Interviewer: The target is a universal stress protein from Planctomycetota: MNWFAKKKVLVPVDFSEESFTAVDSALALVENASDLTIVYVLQDLSPMEPGELWQTVDSESRIKHAIKALRERLSDARYREVQMDVVIGDPGHEIAAVAEREGCDLIVLPSHGRTGIKRMLIGSVAERVVRLAHCPVLVLRS

The starting design is a 91-residue minibinder: VDELVDILAAVLSVLVFDADDDDSDSEEEIYVVFPSHRDRRKPLWIRLILTGNRVYIAFEDREGRLHYLSDPIEDKDSLREAVEEPYEEFQ

The predicted pose of the binder on its target:
């Protein structure tokens, strides 16, 4: 059986270039762009996020701004059918929860960049996702 | 085992063998991490290795210590043969 046929893939992003590189890798894995979901997790207590204005802090407004930012960053036609989700909470828990709720068969995590880190001790979010996920996790490191 | 083999084969086909030739000399680390039914704090880390125009599978712990290294992987059957026994020992 072709594993990628009818499979759903989740990619968490944090607006790093590494996370968007992971999106492109995941897009190559899925049969259709609509089978790829991007999740961005907003922290519950994040009063000072870079680039945010203090005009409103309600959850729905934060989610709408984040979705708009994702769509602007991923405006190329190849991303038009990619699903986008924004949730608020603890990144490790929320990523695993979204993957289970959406029936994802694979989570794709971005790797660390080229900062010269050879450590196998990855970030706490990735380790938490690996521990909590119901499905396999593809980790891209370079 | 079947899901493990299918996922690894697909990732190798798409992300390793179909990669752009301009990037063929870069060293990439690609892991597929499988949840453990016995201890969710000890998932299985499987590294996909491309060296010398050959593909290998390694089982590593979270700290990167090597626990198993396969013979070269040439097709899906050799992939299954390489991982079946080590995977059963992990479970």
């Amino acid at each position: 059986m072709n594993w990628f046929a009818k499979k759903k893939v989740l990619v968490p992003v944090d607006f790093s270039e590494e996370s968007f590189t992971a999106v492109d890798s995941a897009l190559a894995l899925v049969e259709n762009a609509s089978d790829l979901t991007i999740v961005y997790v907003l922290q519950d207590l994040s009063p000072m996020e870079p680039g945010e204005l203090w005009q409103t802090v309600d959850s729905e407004s934060r989610i709408k701004h984040a979705i708009k930012a994702l769509r602007e960053r991923l405006s190329d036609a190849r991303y038009r059918e990619v699903q986008m989700d924004v949730v608020i909470g603890d990144p490790g828990h929320e990523i695993a929860a979204v993957a289970e709720r959406e029936g994802c068969d694979l989570i794709v995590l971005p790797s660390h960049g080229r900062t010269g880190i050879k450590r196998m001790l990855i970030g706490s979010v990735a380790e938490r996702v690996v521990r909590l996920a119901h499905c396999p996790v593809l980790v891209l490191r370079s | 085992v079947d899901e493990l083999v299918d996922i690894l084969a697909a990732v190798l086909s798409v992300l390793v063998f179909d990669a752009d030739d301009d990037d063929s000399d870069s060293e990439e680390e690609i892991y597929v991490v499988f949840p453990s039914h016995r201890d969710r704090r000890k998932p299985l880390w499987i590294r996909l290795i491309l060296t010398g125009n050959r593909v290998y599978i390694a089982f590593e712990d979270r700290e990167g210590r090597l626990h198993y290294l396969s013979d070269p992987i040439e097709d899906k059957d050799s992939l299954r043969e390489a991982v079946e026994e080590p995977y059963e020992e992990f479970q």

How does it sit?

Designer: Its first helix lies against the target's Trp3, Phe4, Leu29 and Leu138, while its first strand pairs with the target's backbone from Val137 to Arg141. All structures and outcomes here are computed predictions, untested by experiment.

Interviewer: Would lysine in place of Glu28 and isoleucine in place of Val33 compromise the binder's hold?

Designer: Unlikely; the predicted hold tightens, and both carry forward. Ile33 keeps the backbone bond to target Val137 and may fill the space beside target Val130 better. Position 28 still only grazes target Arg141. Neither substitution can take sole credit.

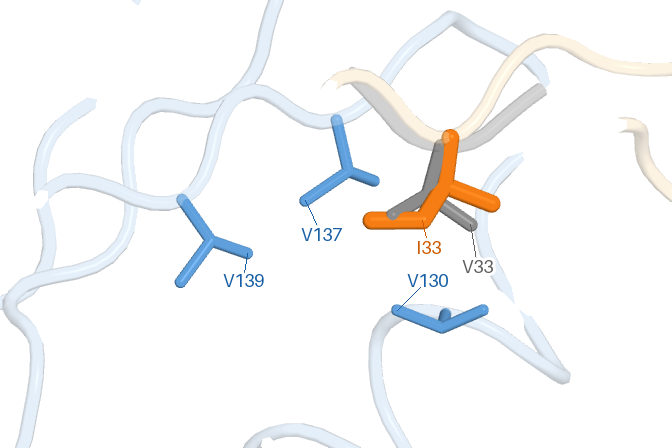
Isoleucine in place of Val33, old side chain gray and new orange, with target Val130, Val137 and Val139 in blue. Dashes in these pictures mark polar contacts in a single prediction; a bond that most other predictions lack is treated as absent in the text.

Interviewer: Is phenylalanine in place of Tyr31, with arginine in place of Ile49, an improvement or a regression?

Designer: A large predicted regression. Strand residue 31 keeps target Val139 but loses Leu121. Position 49 has no lasting target contact, so its new charge might instead disturb the binder's fold.

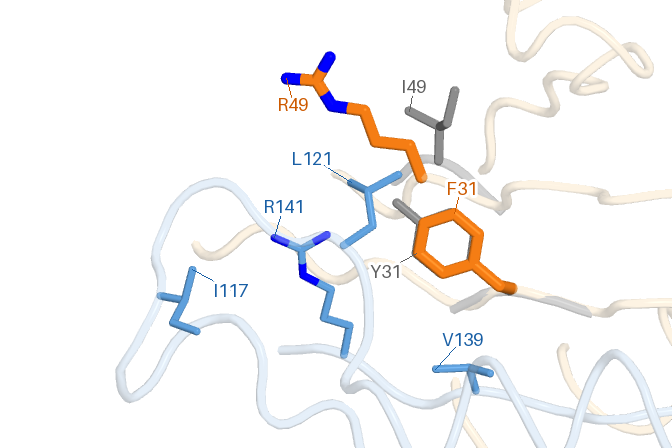
Phenylalanine in place of Tyr31 and arginine in place of Ile49, with target Leu121 and Val139.

Interviewer: How does asparagine in place of Pro35, with glutamate in place of Arg47, fare?

Designer: Far worse, as modelled. The loop proline rests on target Cys135 and Pro136; asparagine instead bonds to the target's Ala133 backbone, and the binder shifts. Proline's rigidity may matter, though position 47, off the interface, could contribute.

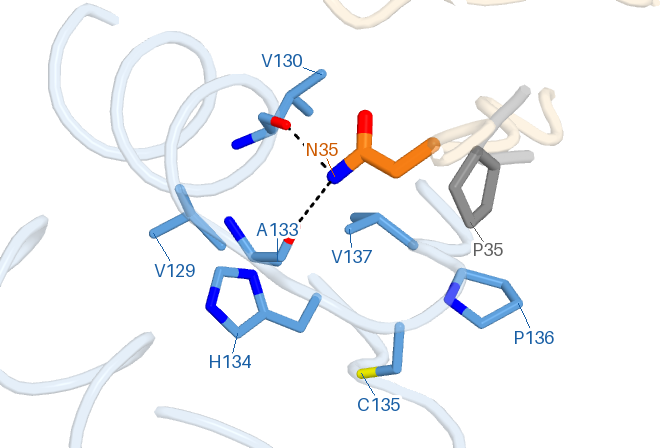
Asparagine in place of Pro35, with target Ala133, Cys135 and Pro136.

Interviewer: Would aspartate in place of Glu3 and arginine in place of Phe34 weaken the hold?

Designer: Yes, the expected loss is large. Position 3 still meets target Trp3, but 34 leaves target Pro136 for Val130. The binder moves, losing Glu29's backbone bond to target Arg141. The aromatic ring may help align the strand.

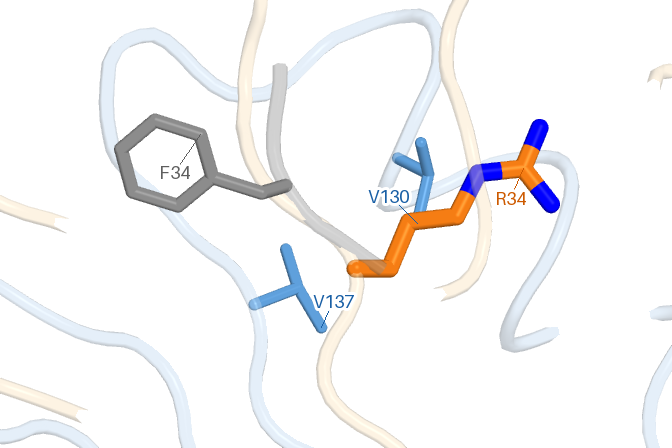
Arginine in place of Phe34, old binder overlaid on the new pose, with target Val130 and Val137.

Interviewer: Improvement or regression: tyrosine in place of Asp6, leucine in place of Ile7, arginine in place of Glu29 and tyrosine in place of Arg40?

Designer: A severe predicted regression, with no reliable placement. The original residues touch target Trp3, Pro136, Arg141 and His134. Arg29 might repel target Arg141, but the cause is unresolved.

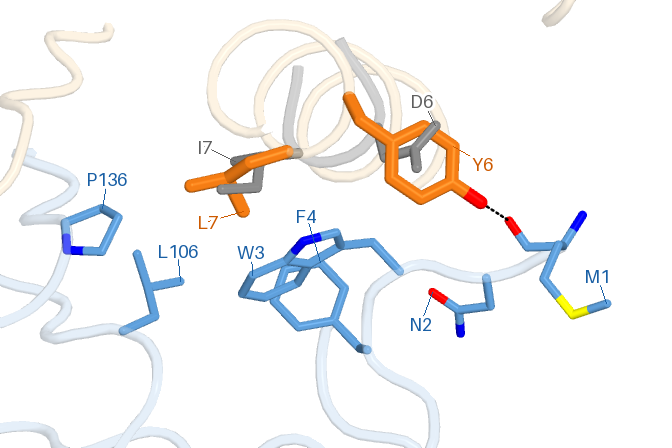
Leucine in place of Ile7 and tyrosine in place of Asp6, with target Trp3, Phe4 and Pro136.

Interviewer: How about asparagine in place of Ile7, tryptophan in place of Val11 and asparagine in place of Arg40?

Designer: Predicted binding is far worse, and the binder's position is uncertain. Plausibly, asparagine is too polar for target Trp3 and Pro136, and tryptophan too bulky beside target Phe4 and Leu138.

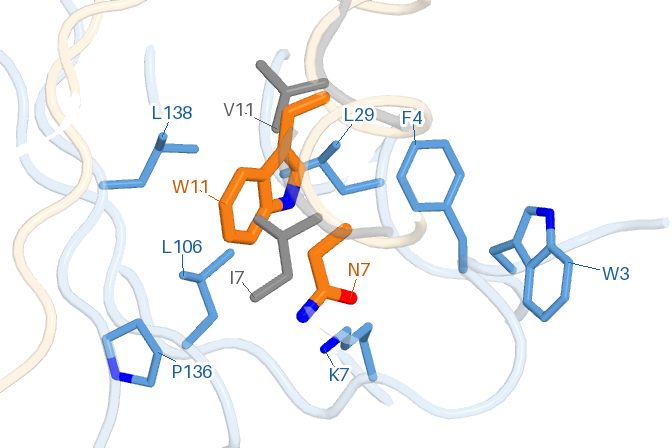
Tryptophan in place of Val11 and asparagine in place of Ile7, with target Trp3, Phe4 and Leu138.

Interviewer: Would alanine in place of Val11 and phenylalanine in place of Tyr31 loosen the hold?

Designer: Yes, greatly, in the prediction. Alanine loses target Phe4 and scarcely reaches Leu138, perhaps leaving a hydrophobic gap. The binder shifts, with Phe31 now against target Arg141.

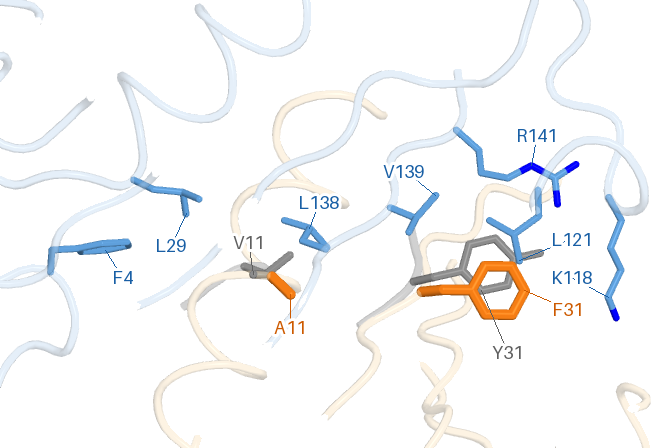
Phenylalanine in place of Tyr31 and alanine in place of Val11, with target Phe4, Leu138 and Arg141.

Interviewer: Is leucine in place of Ile7, with methionine in place of Ala9 and phenylalanine in place of Tyr31, a gain or a setback?

Designer: A predicted gain, making this the best design so far. Leu7 adds target Phe4 to Trp3 and Pro136, perhaps because its branching fits better. Phe31 trades target Leu121 for Met120, and Met9 makes no stable contact. Phenylalanine is evidently tolerated, which points toward its partners in the earlier losses.

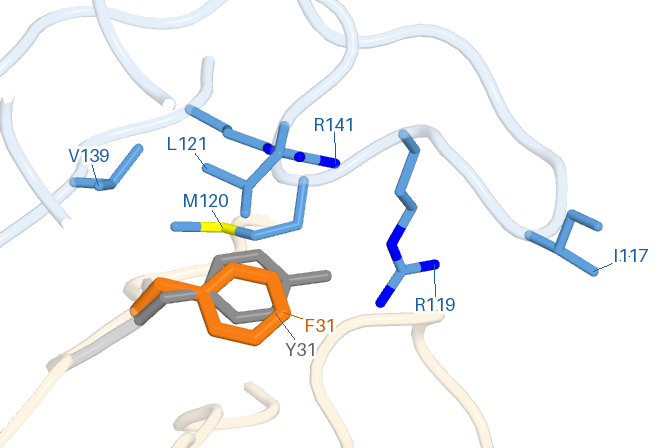
Phenylalanine in place of Tyr31, with target Met120, Leu121 and Val139.

Interviewer: How does serine in place of Glu29, with lysine in place of Glu63, compare?

Designer: It is expected to fare far worse. Serine loses both the salt bridge and the backbone bond to target Arg141, and binder Ile30 leaves target Leu140, suggesting a loosened strand. Loop residue 63 loses only a glancing contact with target Lys118.

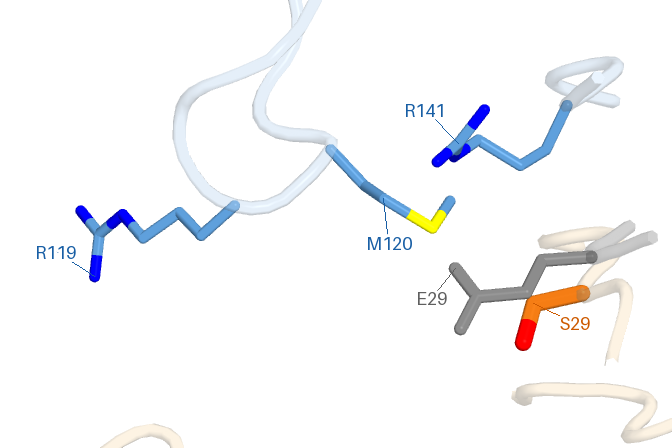
Serine in place of Glu29, with target Arg141.

Interviewer: Would isoleucine in place of Val14 and alanine in place of Ser26 compromise the hold?

Designer: Unlikely; the computed hold stays about the same, and neither is kept. Isoleucine meets target Ala28 and Leu29 just as valine does, and loop position 26 stays off the interface.

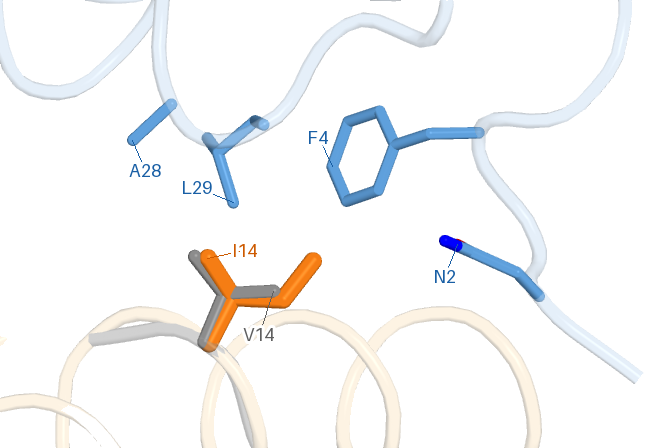
Isoleucine in place of Val14, with target Ala28 and Leu29.

Interviewer: Is alanine in place of Ile30, with glutamine in place of Phe34, an improvement or a regression?

Designer: A predicted regression. These strand positions now only brush target Leu140 and Pro136, respectively, and the helix loses target Phe4 and Ala28. Reduced hydrophobic surface is the likely reason.

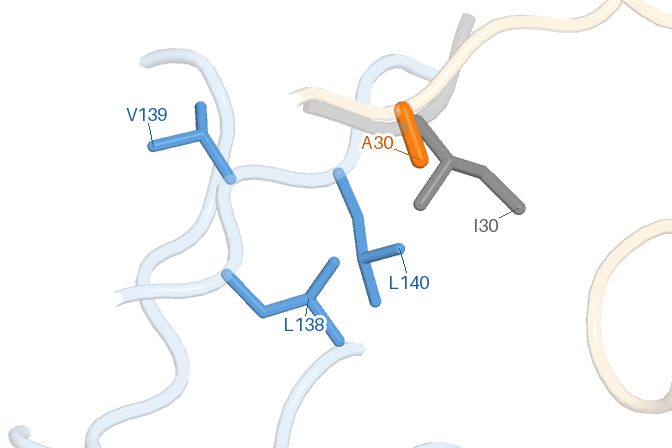
Alanine in place of Ile30, with target Leu138, Val139 and Leu140.

Interviewer: How does a candidate fare with glycine in place of Val11, glutamine in place of Glu29, tryptophan in place of Phe31 and asparagine in place of Glu60?

Designer: Worse, by prediction. Trp31 reaches target Leu121 and Ile122, but Gln29 gives up the salt bridge and the helix loses target Phe4, Ser25 and Ala28. Glycine, flexible and without a side chain, may undermine that helix.

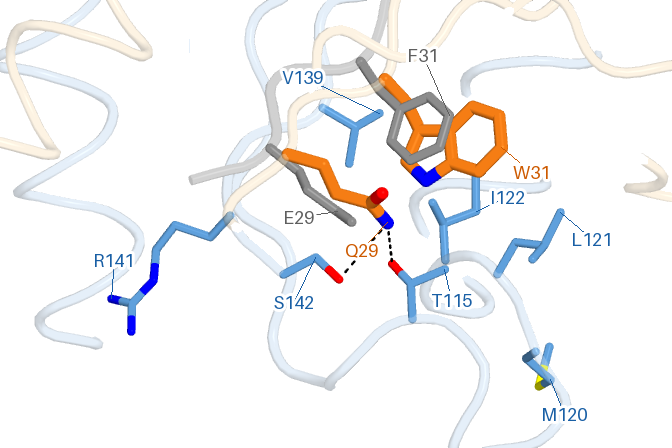
Tryptophan in place of Phe31 and glutamine in place of Glu29, with target Leu121, Ile122 and Arg141.

Interviewer: Would glutamate in place of Leu7, methionine in place of Ile33, alanine in place of Arg40 and lysine in place of Glu63 weaken the hold?

Designer: Yes, the modelled hold is far weaker, with no dependable arrangement. Glutamate would bring charge against target Trp3 and Phe4, and alanine cannot reproduce arginine's hydrogen bond to target His134, but any of these substitutions could contribute.

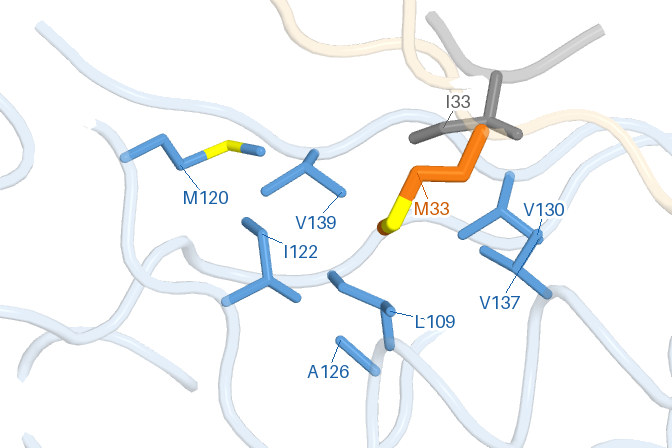
Methionine in place of Ile33, with target Val130 and Val137.

Interviewer: Gain or setback: isoleucine in place of Val14, glutamate in place of Phe31 and asparagine in place of Pro35?

Designer: A large predicted setback. Glu31 forms a salt bridge with target Arg141 but gives up packing against Met120 and Val139, while Asn35 loses target Pro136. Ile14 keeps its contacts. New polar bonds apparently cannot replace the nonpolar fit.

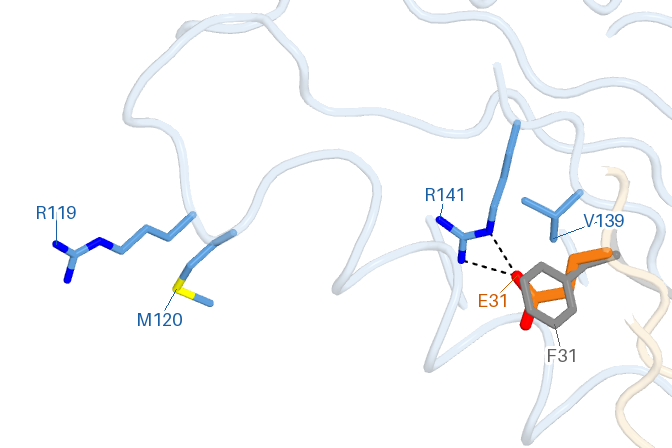
Glutamate in place of Phe31, with target Met120, Val139 and Arg141.

Interviewer: How do valine in place of Glu29, leucine in place of Val32 and alanine in place of Arg47 fare?

Designer: Far worse in predicted binding. Val29 gains target Ile117 and Leu32 settles against target Leu138, but the salt bridge to Arg141 disappears and binder Leu15 leaves target Leu29. Those losses may outweigh the added packing.

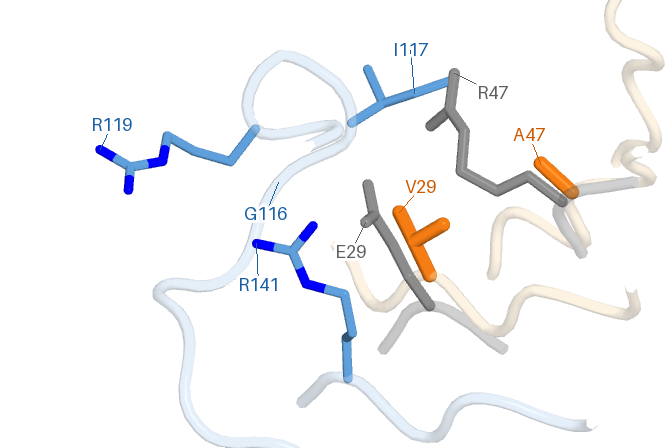
Valine in place of Glu29 and alanine in place of Arg47, with target Ile117, Arg119 and Arg141.

Interviewer: Would aspartate in place of Ser13, proline in place of Glu27, glutamine in place of Leu69 and leucine in place of Glu89 compromise the hold?

Designer: Unlikely; it is expected to tighten, and all carry forward. Only Pro27 reaches the target, lightly, but binder Lys28 and Arg40 gain bonds to the backbone of target Arg141 and Ala133, respectively. Proline may steady the loop entering the strand; contacts reveal no role for the others.

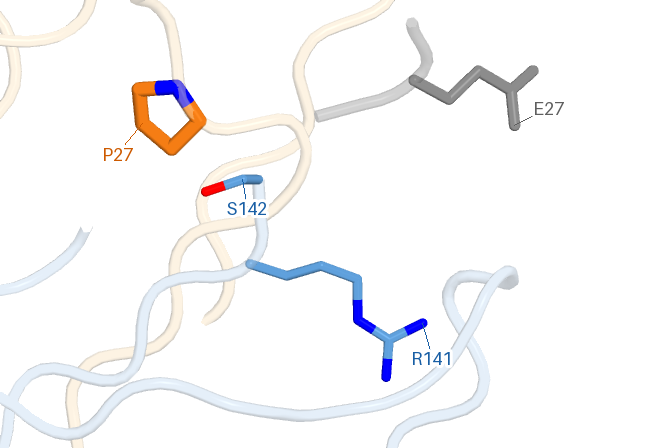
Proline in place of Glu27, old binder overlaid on the new pose, with target Arg141 and Ser142.

Interviewer: Is histidine in place of Pro43, with serine in place of Arg62 and arginine in place of Lys76, an improvement or a regression?

Designer: A computed regression. His43 gains contact with target Val130, but loop residue 62 loses its salt bridge to target Glu127, possibly the greater effect. Position 76 stays off the interface.

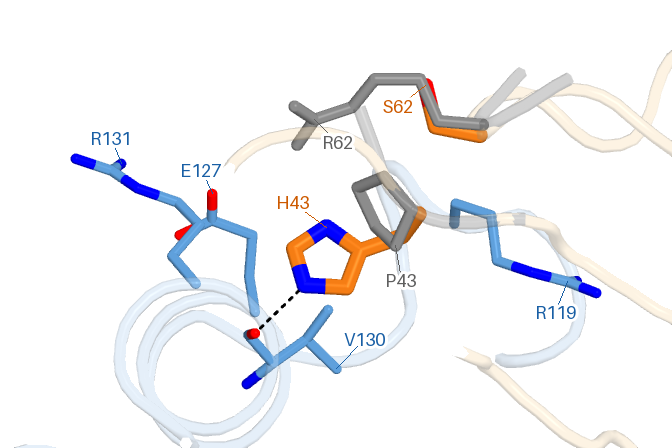
Serine in place of Arg62 and histidine in place of Pro43, with target Glu127 and Val130.

Interviewer: How does histidine in place of Pro43, with serine in place of Ala58, compare with the best design so far?

Designer: It fares about equally in the prediction, so neither is kept. His43 again meets target Val130, while Ile33's packing on target Val137 and Arg40's bond to target Ala133 are lost. Ser58 has no lasting contact. This suggests that removing Arg62 hurts the previous candidate.

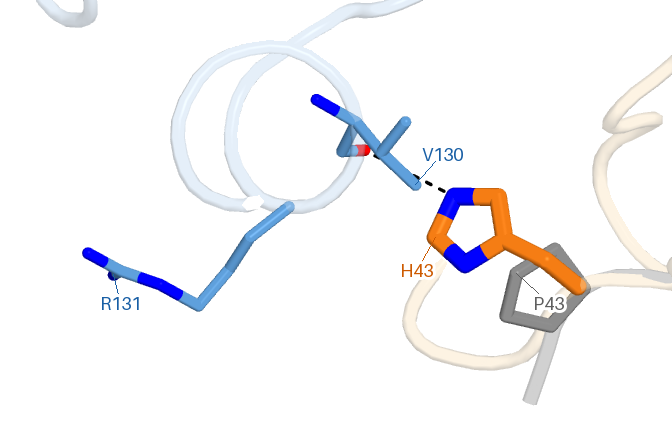
Histidine in place of Pro43, with target Val130 and Arg131.

Interviewer: Which design is best overall?

Designer: The one carrying Leu7, Met9, Asp13, Pro27, Lys28, Phe31, Ile33, Gln69 and Leu89, predicted to bind far better than the start: VDELVDLLMAVLDVLVFDADDDDSDSPKEIFVIFPSHRDRRKPLWIRLILTGNRVYIAFEDREGRLHYQSDPIEDKDSLREAVEEPYELFQ

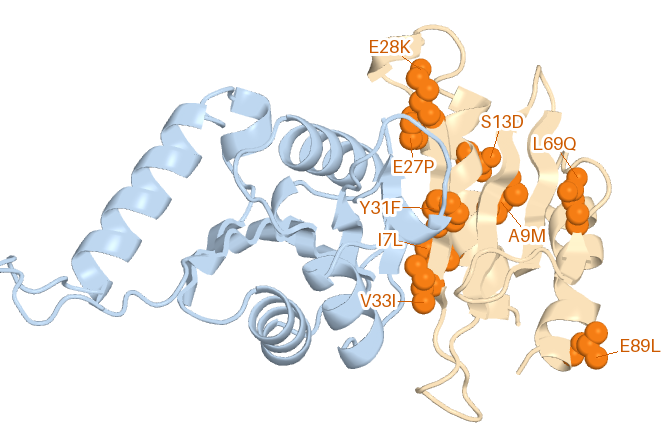
The final complex, target pale blue and binder pale orange, with side chains that differ from the start as orange spheres.

Interviewer: What does this target want from a binder?

Designer: The predictions favor a hydrophobic helix face beside a paired strand. On the binder's helix, that means leucine at 7 against target Trp3 and Phe4, valine at 11 against target Leu138, and aliphatic residues at 14 and 15 against target Leu29. Along the strand, they favor isoleucines at 30 and 33 and aromatic rings at 31 and 34, followed by Pro35. Around this core, binder Glu29 faces target Arg141, binder Arg62 pairs with target Glu127, and binder Arg40 bonds to the target's Ala133 backbone.

Because the substitutions come in groups, individual preferences remain inferences. Still, the predictions argue against polar residues at 7, 34 or 35, a charge at 31, tiny or bulky residues at 11, and giving up the charged side chains at 29, 40 and 62.